# Antibody notebook: PKD domain-containing protein from Microbacteriaceae

Target, PKD domain-containing protein: MTVVTLADIARFRPAPGIQRMEPDGWVVVGLPANIYSIVDTQIVAGELLGQSADVRFTPVAWQWNYGDGTAATLPTRGGTWAALGLREFDATPTSHSYQRAGSYTIRLSIVYRAEYRIAQGPFTPIAGTITLPANELHIIASGAKTVLVDRDCTVAPRGPGC

Starting antibody Fv, each chain numbered sequentially from its first residue: VH: QVQLKESGPGLVQPSQTLSLTCTVSGFRLPLYPINWVRQATGRGLEWMGGVQVDGEINYNSALKSRLTITRDTSKSQVFLKMHSLQSEDTATYYCARNGQRRGDWIFGMDAWGQGTTVTVSS VL: DIQMTQSPASLSASLGETVTIECRASEDIYNFLAWYQQKPGKSPQLLIYNANKLHTGVPSRFSGSGSGTQYSLKINSLQSEDVASYFCQHITVDTSTFGGGTKLELK

A model of the two together, with the target as the first chain:
């Protein structure tokens, strides 16, 4: 049997992953911002070597560039504070804390492994990985004094200081 | 200051159940995953299992049939039960947390308990 | 499950030497690797996380490198306090596997 390579599946593409964040679009300097992604294992149907085939893409690593000179490769897509059973501004597996006020662009690339099958046969691994970009996030980081408003935050929990 | 402390019996008979408690202070559960790791004398480290922040429990597949890990966040405690002890289970048992730096998670266990030695005597 | 193979199992070196400890994974682990030092009678201590990031308070003579399935811990200019056992670890949020360890002694 011929060994299928990543080049052989070049026409198969998963839907792009999506990154999101809490709070949406803003960050308190010195506090975690929860940056997470929405991405799952996907099966993409197509034609391979003249036959009906499926390629299964599985995310295996998340490469974040935070726009502040730091980057991380992480083993999980993350999740919202609520889904993780955490409080707002708690650190999460994918959170990031900014140390200086400013504007930043957050970039994510997702690393996938691929497997293929012909017709309804078993999936066979393909050597190597594919790295694909997600959307960008454009954010504002503000100083903690501006956002450390006290008990009035019960009305606007998503605002700076809340 | 961050502390983890293991407690439980030092001596157990074969076929009995081991029960250990990890008590933490200086940080909140569930904010950090907590792991159990053991080390037989003169041997390497063996990850046994752990509890994630969302309460999901993961086990070493070789030990899974004999292990139960639970967490009580209100008591700042994580528990280990291991059934059907054998002499090969004689080891020092540690609890350890996955760490954070400047509010960001790291993938490394940055704080460990002092360990508790468990002897399974026949 | 991922297997971690660590070499050598034991190592003797002189003060001031540079030593390297190797760790091999059974499959790509995407830099999800930590290194630990354990002195006799003590708990392990984190040296390196995420393959190459130095943990707070660890001397800069320690460094980590590697990618894919092959990783190394390097100790430049060996000091007497570096006599210990060293362990690599594959670690994610939901699983972990330790290497077999390397015992480092002075000649």
């Amino acid at each position: 049997m011929t060994v299928v390579t990543l080049a052989d599946i070049a026409r198969f593409r998963p839907a792009p992953g999506i990154q999101r964040m809490e709070p949406d679009g803003w960050v308190v300097v010195g506090l975690p911002a929860n940056i997470y992604s929405i991405v799952d294992t996907q099966i993409v149907a197509g034609e391979l070597l003249g036959q009906s085939a499926d390629v299964r893409f599985t995310p295996v690593a998340w490469q974040w560039n935070y726009g502040d000179g730091t980057a991380a490769t992480l083993p999980t897509r993350g999740g919202t504070w609520a889904a993780l059973g955490l409080r707002e501004f708690d650190a999460t597996p994918t959170s990031h804390s900014y140390q200086r006020a400013g504007s930043y662009t957050i970039r994510l690339s997702i690393v996938y492994r691929a497997e293929y099958r012909i017709a309804q046969g078993p999936f066979t691994p393909i050597a190597g990985t594919i790295t694909l970009p997600a959307n960008e996030l454009h954010i504002i980081a503000s100083g903690a004094k501006t956002v450390l408003v006290d008990r009035d935050c019960t009305v606007a929990p998503r605002g700076p200081g809340c | 200051q961050v502390q983890l402390k293991e407690s439980g019996p030092g001596l157990v008979q074969p076929s009995q159940t081991l029960s250990l408690t990890c008590t933490v202070s200086g940080f909140r559960l569930p904010l950090y995953p907590i792991n159990w790791v053991r080390q037989a004398t003169g041997r390497g480290l063996e990850w046994m299992g752990g509890v994630q922040v969302d309460g999901e429990i993961n086990y070493n597949s070789a030990l899974k049939s004999r292990l139960t890990i639970t967490r009580d966040t209100s008591k700042s405690q994580v528990f280990l039960k291991m059934h059907s002890l054998q002499s090969e289970d004689t080891a020092t048992y540690y609890c350890a947390r996955n760490g954070q730096r400047r509010g960001d998670w790291i993938f490394g266990m940055d704080a460990w308990g002092q360990g508790t030695t468990v002897t399974v005597s026949s | 499950d991922i297997q971690m193979t660590q070499s050598p199992a034991s190592l003797s070196a002189s003060l001031g030497e540079t030593v390297t400890i190797e760790c091999r994974a059974s499959e790509d682990i995407y830099n999800f690797l930590a290194w630990y030092q354990q002195k006799p009678g003590k708990s392990p201590q984190l040296l390196i996380y995420n393959a190459n990031k130095l943990h707070t308070g660890v001397p800069s003579r320690f460094s980590g490198s590697g990618s894919g399935t092959q990783y190394s811990l390097k100790i430049n200019s060996l000091q007497s306090e570096d006599v210990a056992s060293y362990f690599c670890q594959h670690i994610t949020v939901d699983t972990s596997t330790f290497g077999g360890g390397t015992k480092l002694e002075l000649k």

Every structure and binding effect below is computed by a model; none has been measured at the bench.

## Light F32M

The first variant carries the mutation F32M in CDR-L1 of the light chain, with the starting antibody as the reference. It is predicted to be strongly harmful, so the reference is unchanged. In the reference, light F32 lies against target A61, T73, L74 and P75, a mostly nonpolar patch. With M32 the model settles on no reliable arrangement, so the new contacts cannot be read. A likely reason is that methionine, though also hydrophobic, lacks the flat aromatic ring that covers this patch.

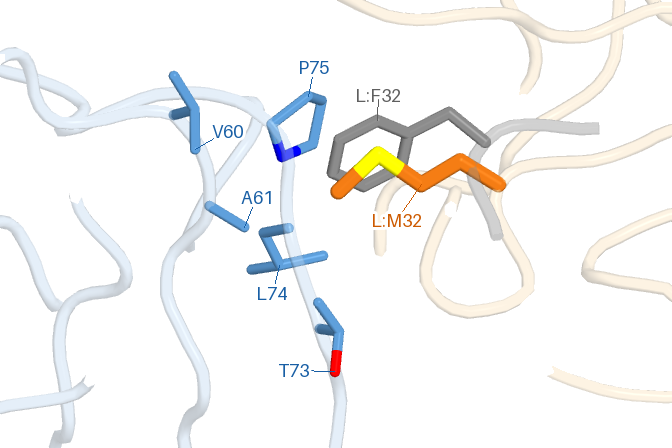
Light F32M, with the old side chain in gray, the new one in orange and target residues V60, A61, T73, L74 and P75 in blue. Each close-up shows one of several predicted models, with close polar atoms joined by dashes; the text goes by what most predictions agree on, which may be fewer bonds.

## Heavy D104R

This variant changes the middle of CDR-H3 in the heavy chain, replacing an acidic residue with a basic one: D104R. The mutation is predicted to be helpful, and the variant becomes the reference. D104 hydrogen-bonds to target H96 and to the backbone of S97. R104 keeps a hydrogen bond to H96, adds one to Y66, and exchanges the S97 backbone for that of S95. It also lies against Y66, L74, P93, T94 and S95. Nearby, heavy W105 gains hydrogen bonds with the target backbone at A91 and T92, while heavy F107 loses its contact with L74. The gain probably reflects arginine's length and its several hydrogen-bonding groups, which let one side chain serve many neighbors.

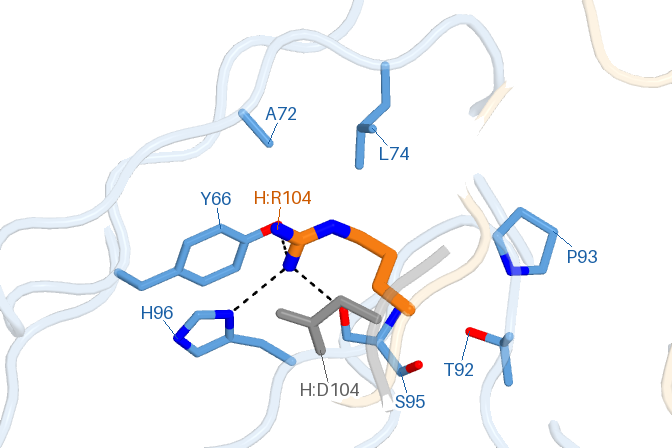
Heavy D104R, drawn with target residues Y66, A72, L74, T92, P93, S95 and H96.

## Heavy V53I

In CDR-H2, the mutation V53I adds a single carbon to a hydrophobic side chain. Small as it is, the change is predicted to be strongly harmful, and the reference stays. Both V53 and I53 rest against target L86, so the direct contact survives. The losses are next door: heavy D54 no longer touches L84, and heavy W105 drops its hydrogen bond to the backbone of A91. The extra bulk may disturb how the neighboring residues settle, though the contacts alone hardly account for so large an effect.

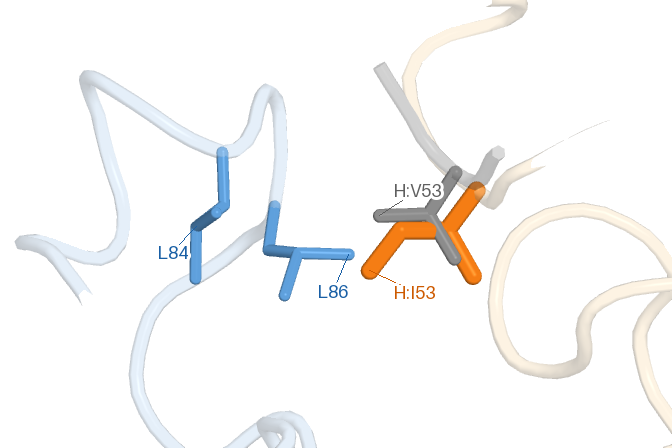
Heavy V53I, drawn with target residues L84 and L86.

## Light Y30I

Next comes Y30I in CDR-L1 of the light chain, an aromatic residue exchanged for a branched aliphatic one. It is predicted to be harmless, with no real change in binding, and the reference is kept. Y30 touches target V60 and T129; I30 holds on to V60 and picks up A61 in place of T129. Isoleucine is presumably large and greasy enough to cover this nonpolar spot without a ring.

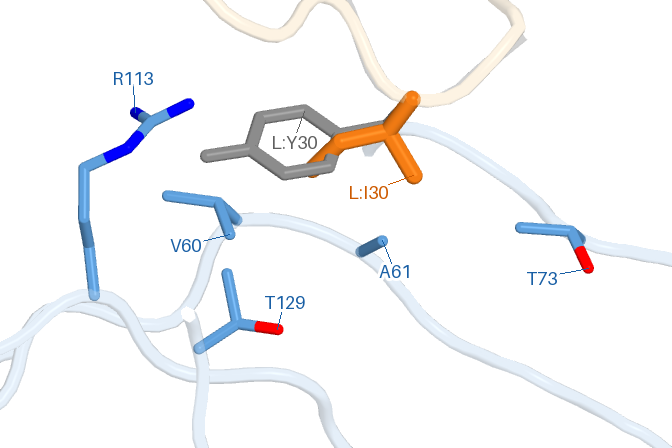
Light Y30I, drawn with target residues V60, A61, T73, R113 and T129.

## Light Y30T

At the same light-chain position, Y30T brings in a smaller, more polar side chain. This mutation is predicted to be strongly harmful, and the reference does not move. The contacts of Y30 with V60 and T129 have no dependable replacement, because the model offers no trustworthy arrangement with T30. Threonine probably has too little hydrophobic surface to do the work of tyrosine or isoleucine here.

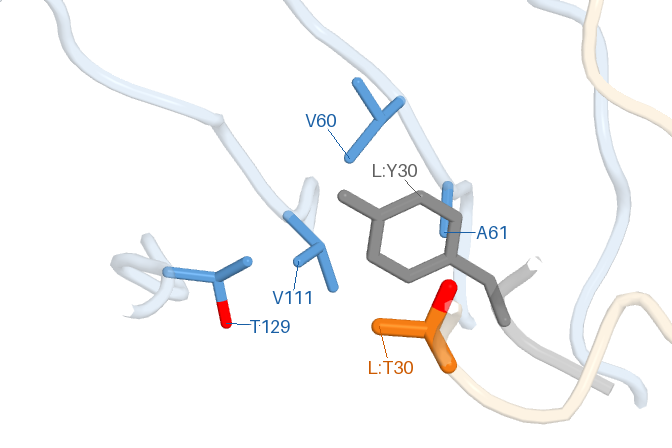
Light Y30T, drawn with target residues V60, A61, V111 and T129.

## Light V93P

The mutation V93P falls in CDR-L3 of the light chain. It is predicted to be harmful, so the variant is set aside. V93 sits against target T76, and P93 touches both T76 and P75, which on paper is slightly more contact. The listed contacts therefore do not explain the loss. Proline's rigid ring restricts the backbone, and that may cost the loop a shape it needs.

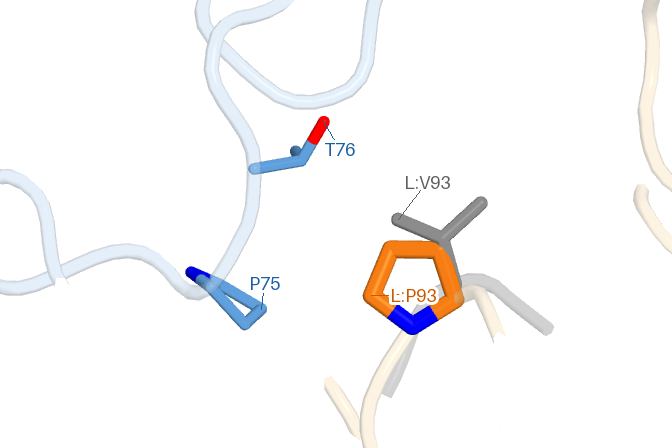
Light V93P, drawn with target residues P75 and T76.

## Light K53T

Here a charged residue in CDR-L2 of the light chain gives way to a short, neutral one: K53T. The mutation is predicted to be helpful, and the variant becomes the new reference. Neither K53 nor T53 has a lasting contact with the target. The one recorded difference is elsewhere, where heavy R28 loses its salt bridge with target D90, and that would not be expected to help. The contacts leave this gain unexplained.

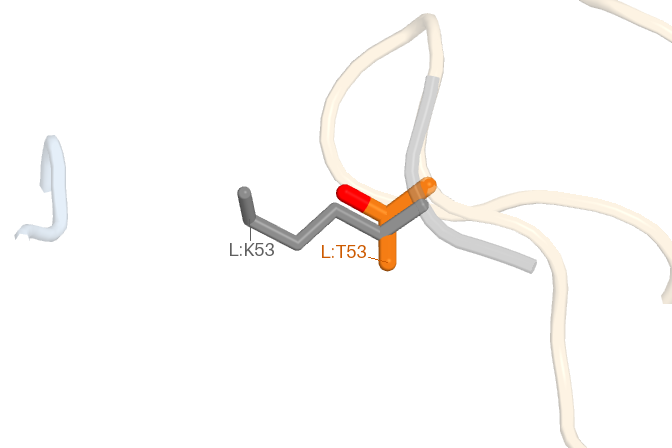
Light K53T, where no target residue is close enough to be drawn.

## Light Y30A

Position 30 of the light chain changes again, this time to the smallest side chain tried there: Y30A. The result is predicted to be strongly harmful, and the reference remains. In the current reference Y30 rests on target V60; A30 reaches nothing steadily. Heavy R28 regains its salt bridge with D90, yet this does not rescue the variant. Alanine is most likely just too small to fill the space beside V60.

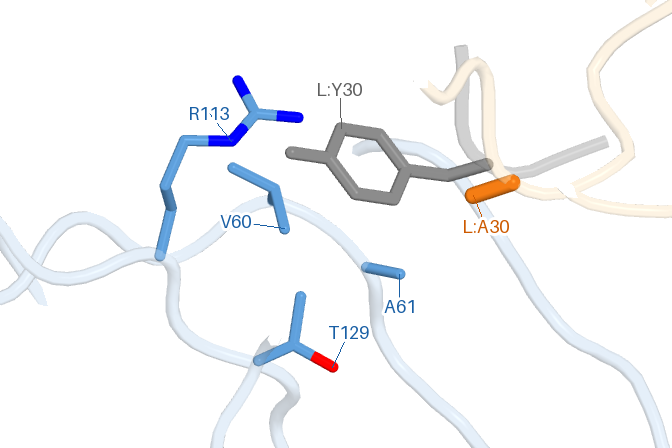
Light Y30A, drawn with target residues V60, A61, R113 and T129.

## Heavy R102N

Near the start of the CDR-H3 contact region, R102N swaps a long, charged side chain for a short, neutral one. It is predicted to be harmless, leaving binding about level, and the reference is retained. R102 only grazes target T70, S97 and Q99, and N102 only grazes S97. With so little contact to begin with, there is probably little for the mutation to lose.

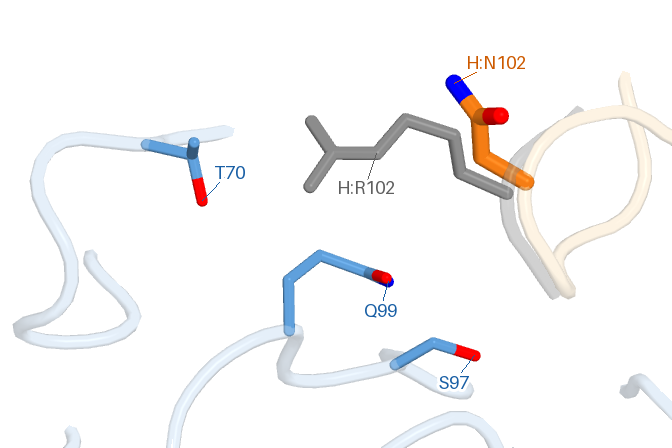
Heavy R102N, drawn with target residues T70, S97 and Q99.

## Heavy R104K

The mutation R104K keeps the positive charge at the center of CDR-H3 but changes the group that carries it. It is predicted to be harmful, and R104 stays in the reference. K104 retains the hydrogen bond to target H96 but loses those to Y66 and the S95 backbone, along with the packing against Y66, L74, P93, T94 and S95. A returning salt bridge between heavy R28 and D90 does not make up for this. Charge alone seems not to be enough; lysine has fewer hydrogen-bonding groups than arginine.

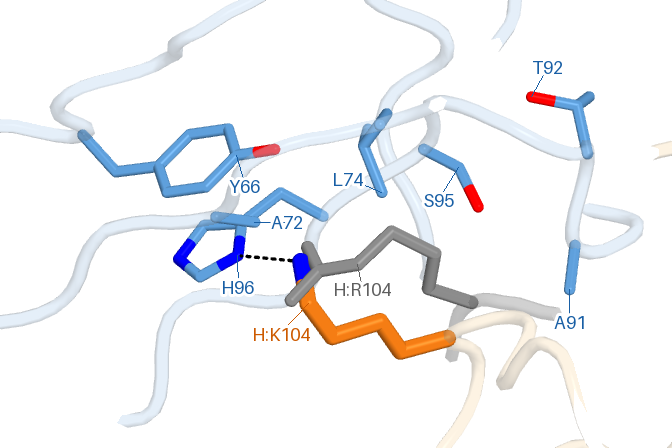
Heavy R104K, drawn with target residues Y66, A72, L74, A91, T92, S95 and H96.

## Heavy G103R

One residue earlier in the same loop, G103R puts a long, charged side chain where there was none. This is predicted to be harmful, and the reference holds. The backbone hydrogen bond from position 103 to target S95 survives, and the new side chain hydrogen-bonds to the backbone of G30 and touches P32. Heavy R28 also bridges to D90, and heavy V53 reaches L84. Against these gains, the neighboring R104 loses its hydrogen bond to Y66 and its contact with P93. The added bulk may be crowding R104 out of its preferred place.

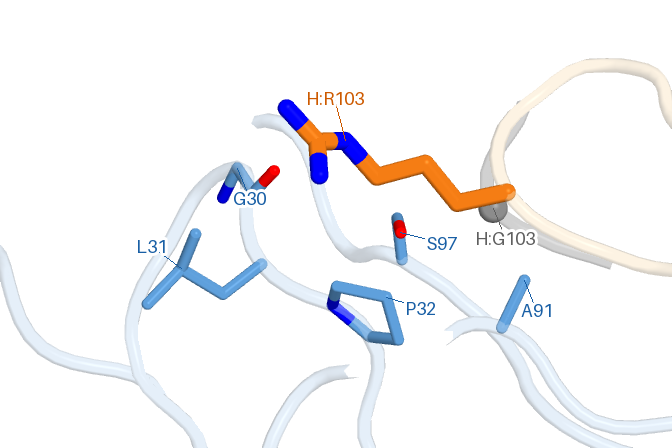
Heavy G103R, drawn with target residues G30, L31, P32, A91 and S97.

## Heavy R104T

Returning to the center of CDR-H3, R104T installs a short, uncharged side chain. The mutation is predicted to be harmful, and the reference is not replaced. T104 keeps a hydrogen bond to the backbone of target S95 but none to Y66 or H96, and the broad packing of R104 is gone. Heavy W105 also loses its hydrogen bonds with the backbone at A91 and T92. Heavy R28 gains contacts with R87 and D90, without restoring the balance. Threonine is probably too short to span what arginine reaches.

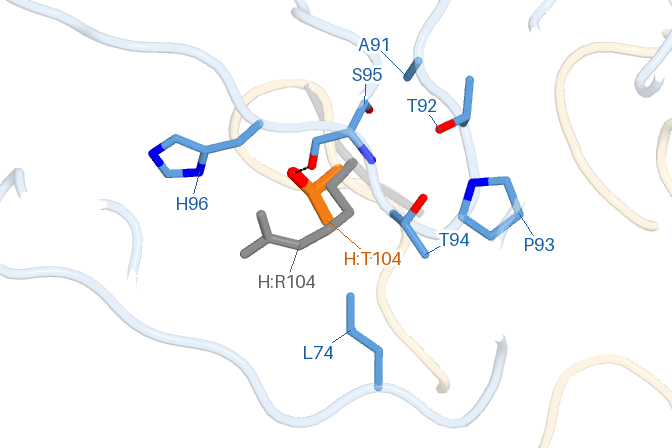
Heavy R104T, drawn with target residues L74, A91, T92, P93, T94, S95 and H96.

## Heavy L31N

In CDR-H1, L31N turns a hydrophobic residue into a polar one. It is predicted to be helpful, and the variant takes over as the reference. L31 lies against target D90, whereas N31 makes only light contact with L86 and D90. The gain therefore does not come from more contact. A plausible reason is that a polar side chain is more at ease than leucine beside a charged aspartate.

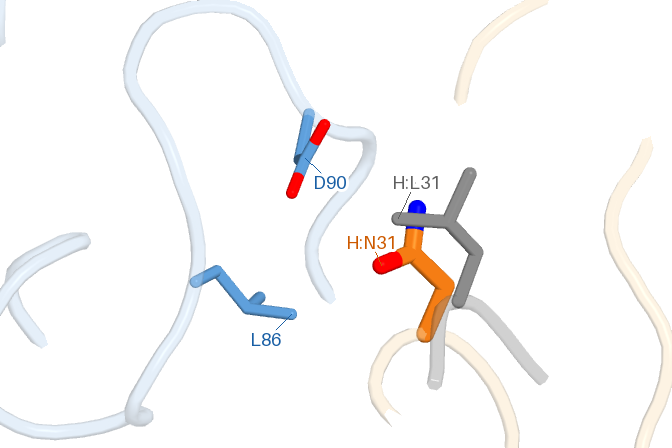
Heavy L31N, drawn with target residues L86 and D90.

## Light F32L

Position 32 of the light chain changes once more, now to a smaller aliphatic residue: F32L. This is predicted to be strongly harmful, and F32 remains in the reference. Of the target residues F32 covers, A61, T73, L74 and P75, L32 keeps only P75. Light T92 also loses P75, and heavy R104 loses its packing on S95. Leucine is hydrophobic too, so what is missing is probably the size and flatness of the ring.

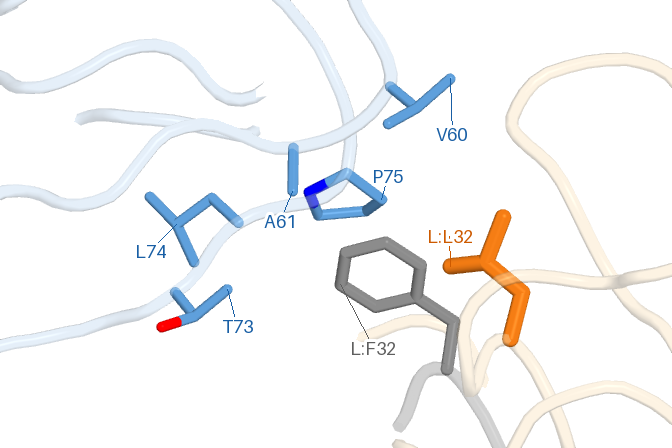
Light F32L, drawn with target residues V60, A61, T73, L74 and P75.

## Heavy F107R

Toward the end of CDR-H3, F107R replaces an aromatic side chain with a charged one. It is predicted to be strongly harmful, and the reference stands. F107 sits against target P75 and P93; R107 keeps P75 and loses P93. A charged chain is likely a poor substitute for an aromatic ring between two prolines.

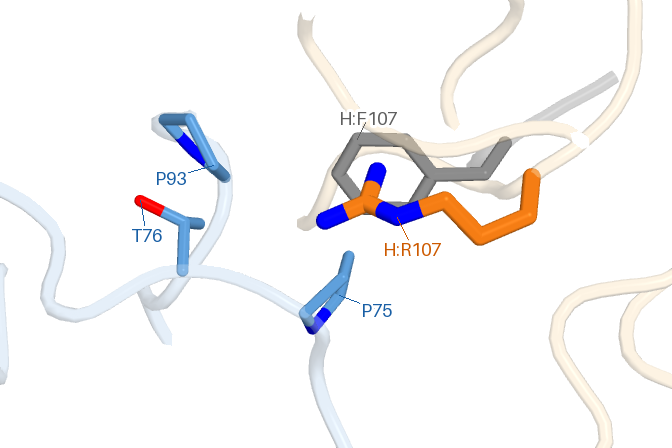
Heavy F107R, drawn with target residues P75, T76 and P93.

## The best design

The best design is the last reference, carrying heavy D104R, light K53T and heavy L31N. Its binding is predicted to be far better than that of the starting antibody.

Final antibody Fv: VH: QVQLKESGPGLVQPSQTLSLTCTVSGFRLPNYPINWVRQATGRGLEWMGGVQVDGEINYNSALKSRLTITRDTSKSQVFLKMHSLQSEDTATYYCARNGQRRGRWIFGMDAWGQGTTVTVSS VL: DIQMTQSPASLSASLGETVTIECRASEDIYNFLAWYQQKPGKSPQLLIYNANTLHTGVPSRFSGSGSGTQYSLKINSLQSEDVASYFCQHITVDTSTFGGGTKLELK

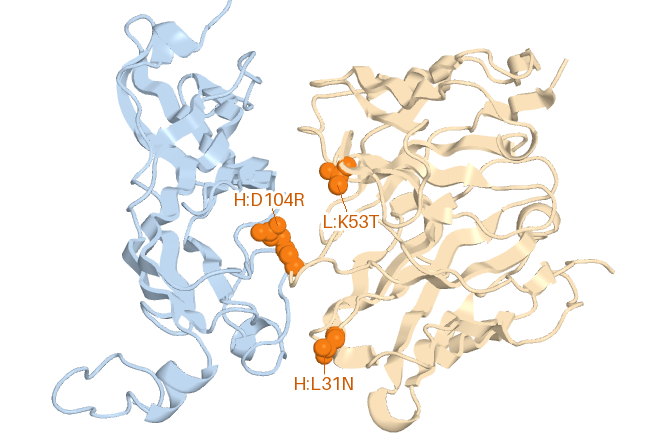
The whole final complex, with the target in pale blue, the binder in pale orange and the side chains that differ from the start as orange spheres.

## What this target wants from a binder

The predictions favor an aromatic anchor on the nonpolar patch of A61, T73, L74 and P75. Light F32 fills that role, and neither methionine nor leucine replaces it. Beside V60, light position 30 wants a large hydrophobic side chain: tyrosine and isoleucine do equally well, while threonine and alanine fail.

In CDR-H3, arginine at heavy 104 is favored over aspartate, lysine and threonine, apparently because it combines reach with several hydrogen bonds around Y66, S95 and H96. Its neighbor G103 is best left small, judging by the one replacement tried. F107 should not become arginine; other aromatics there are untested, as is any change to W105, which contacts A91, T92 and P93. Heavy 102 tolerates change.

Near D90, asparagine at heavy 31 is preferred to leucine. Valine is preferred to isoleucine at heavy 53 and to proline at light 93, so even small changes in shape deserve caution. Threonine at light 53 helps for reasons the contacts do not show.

Finally, a salt bridge between heavy R28 and D90 is no sign of a better binder here: it returns in several weaker variants and is absent from the best design.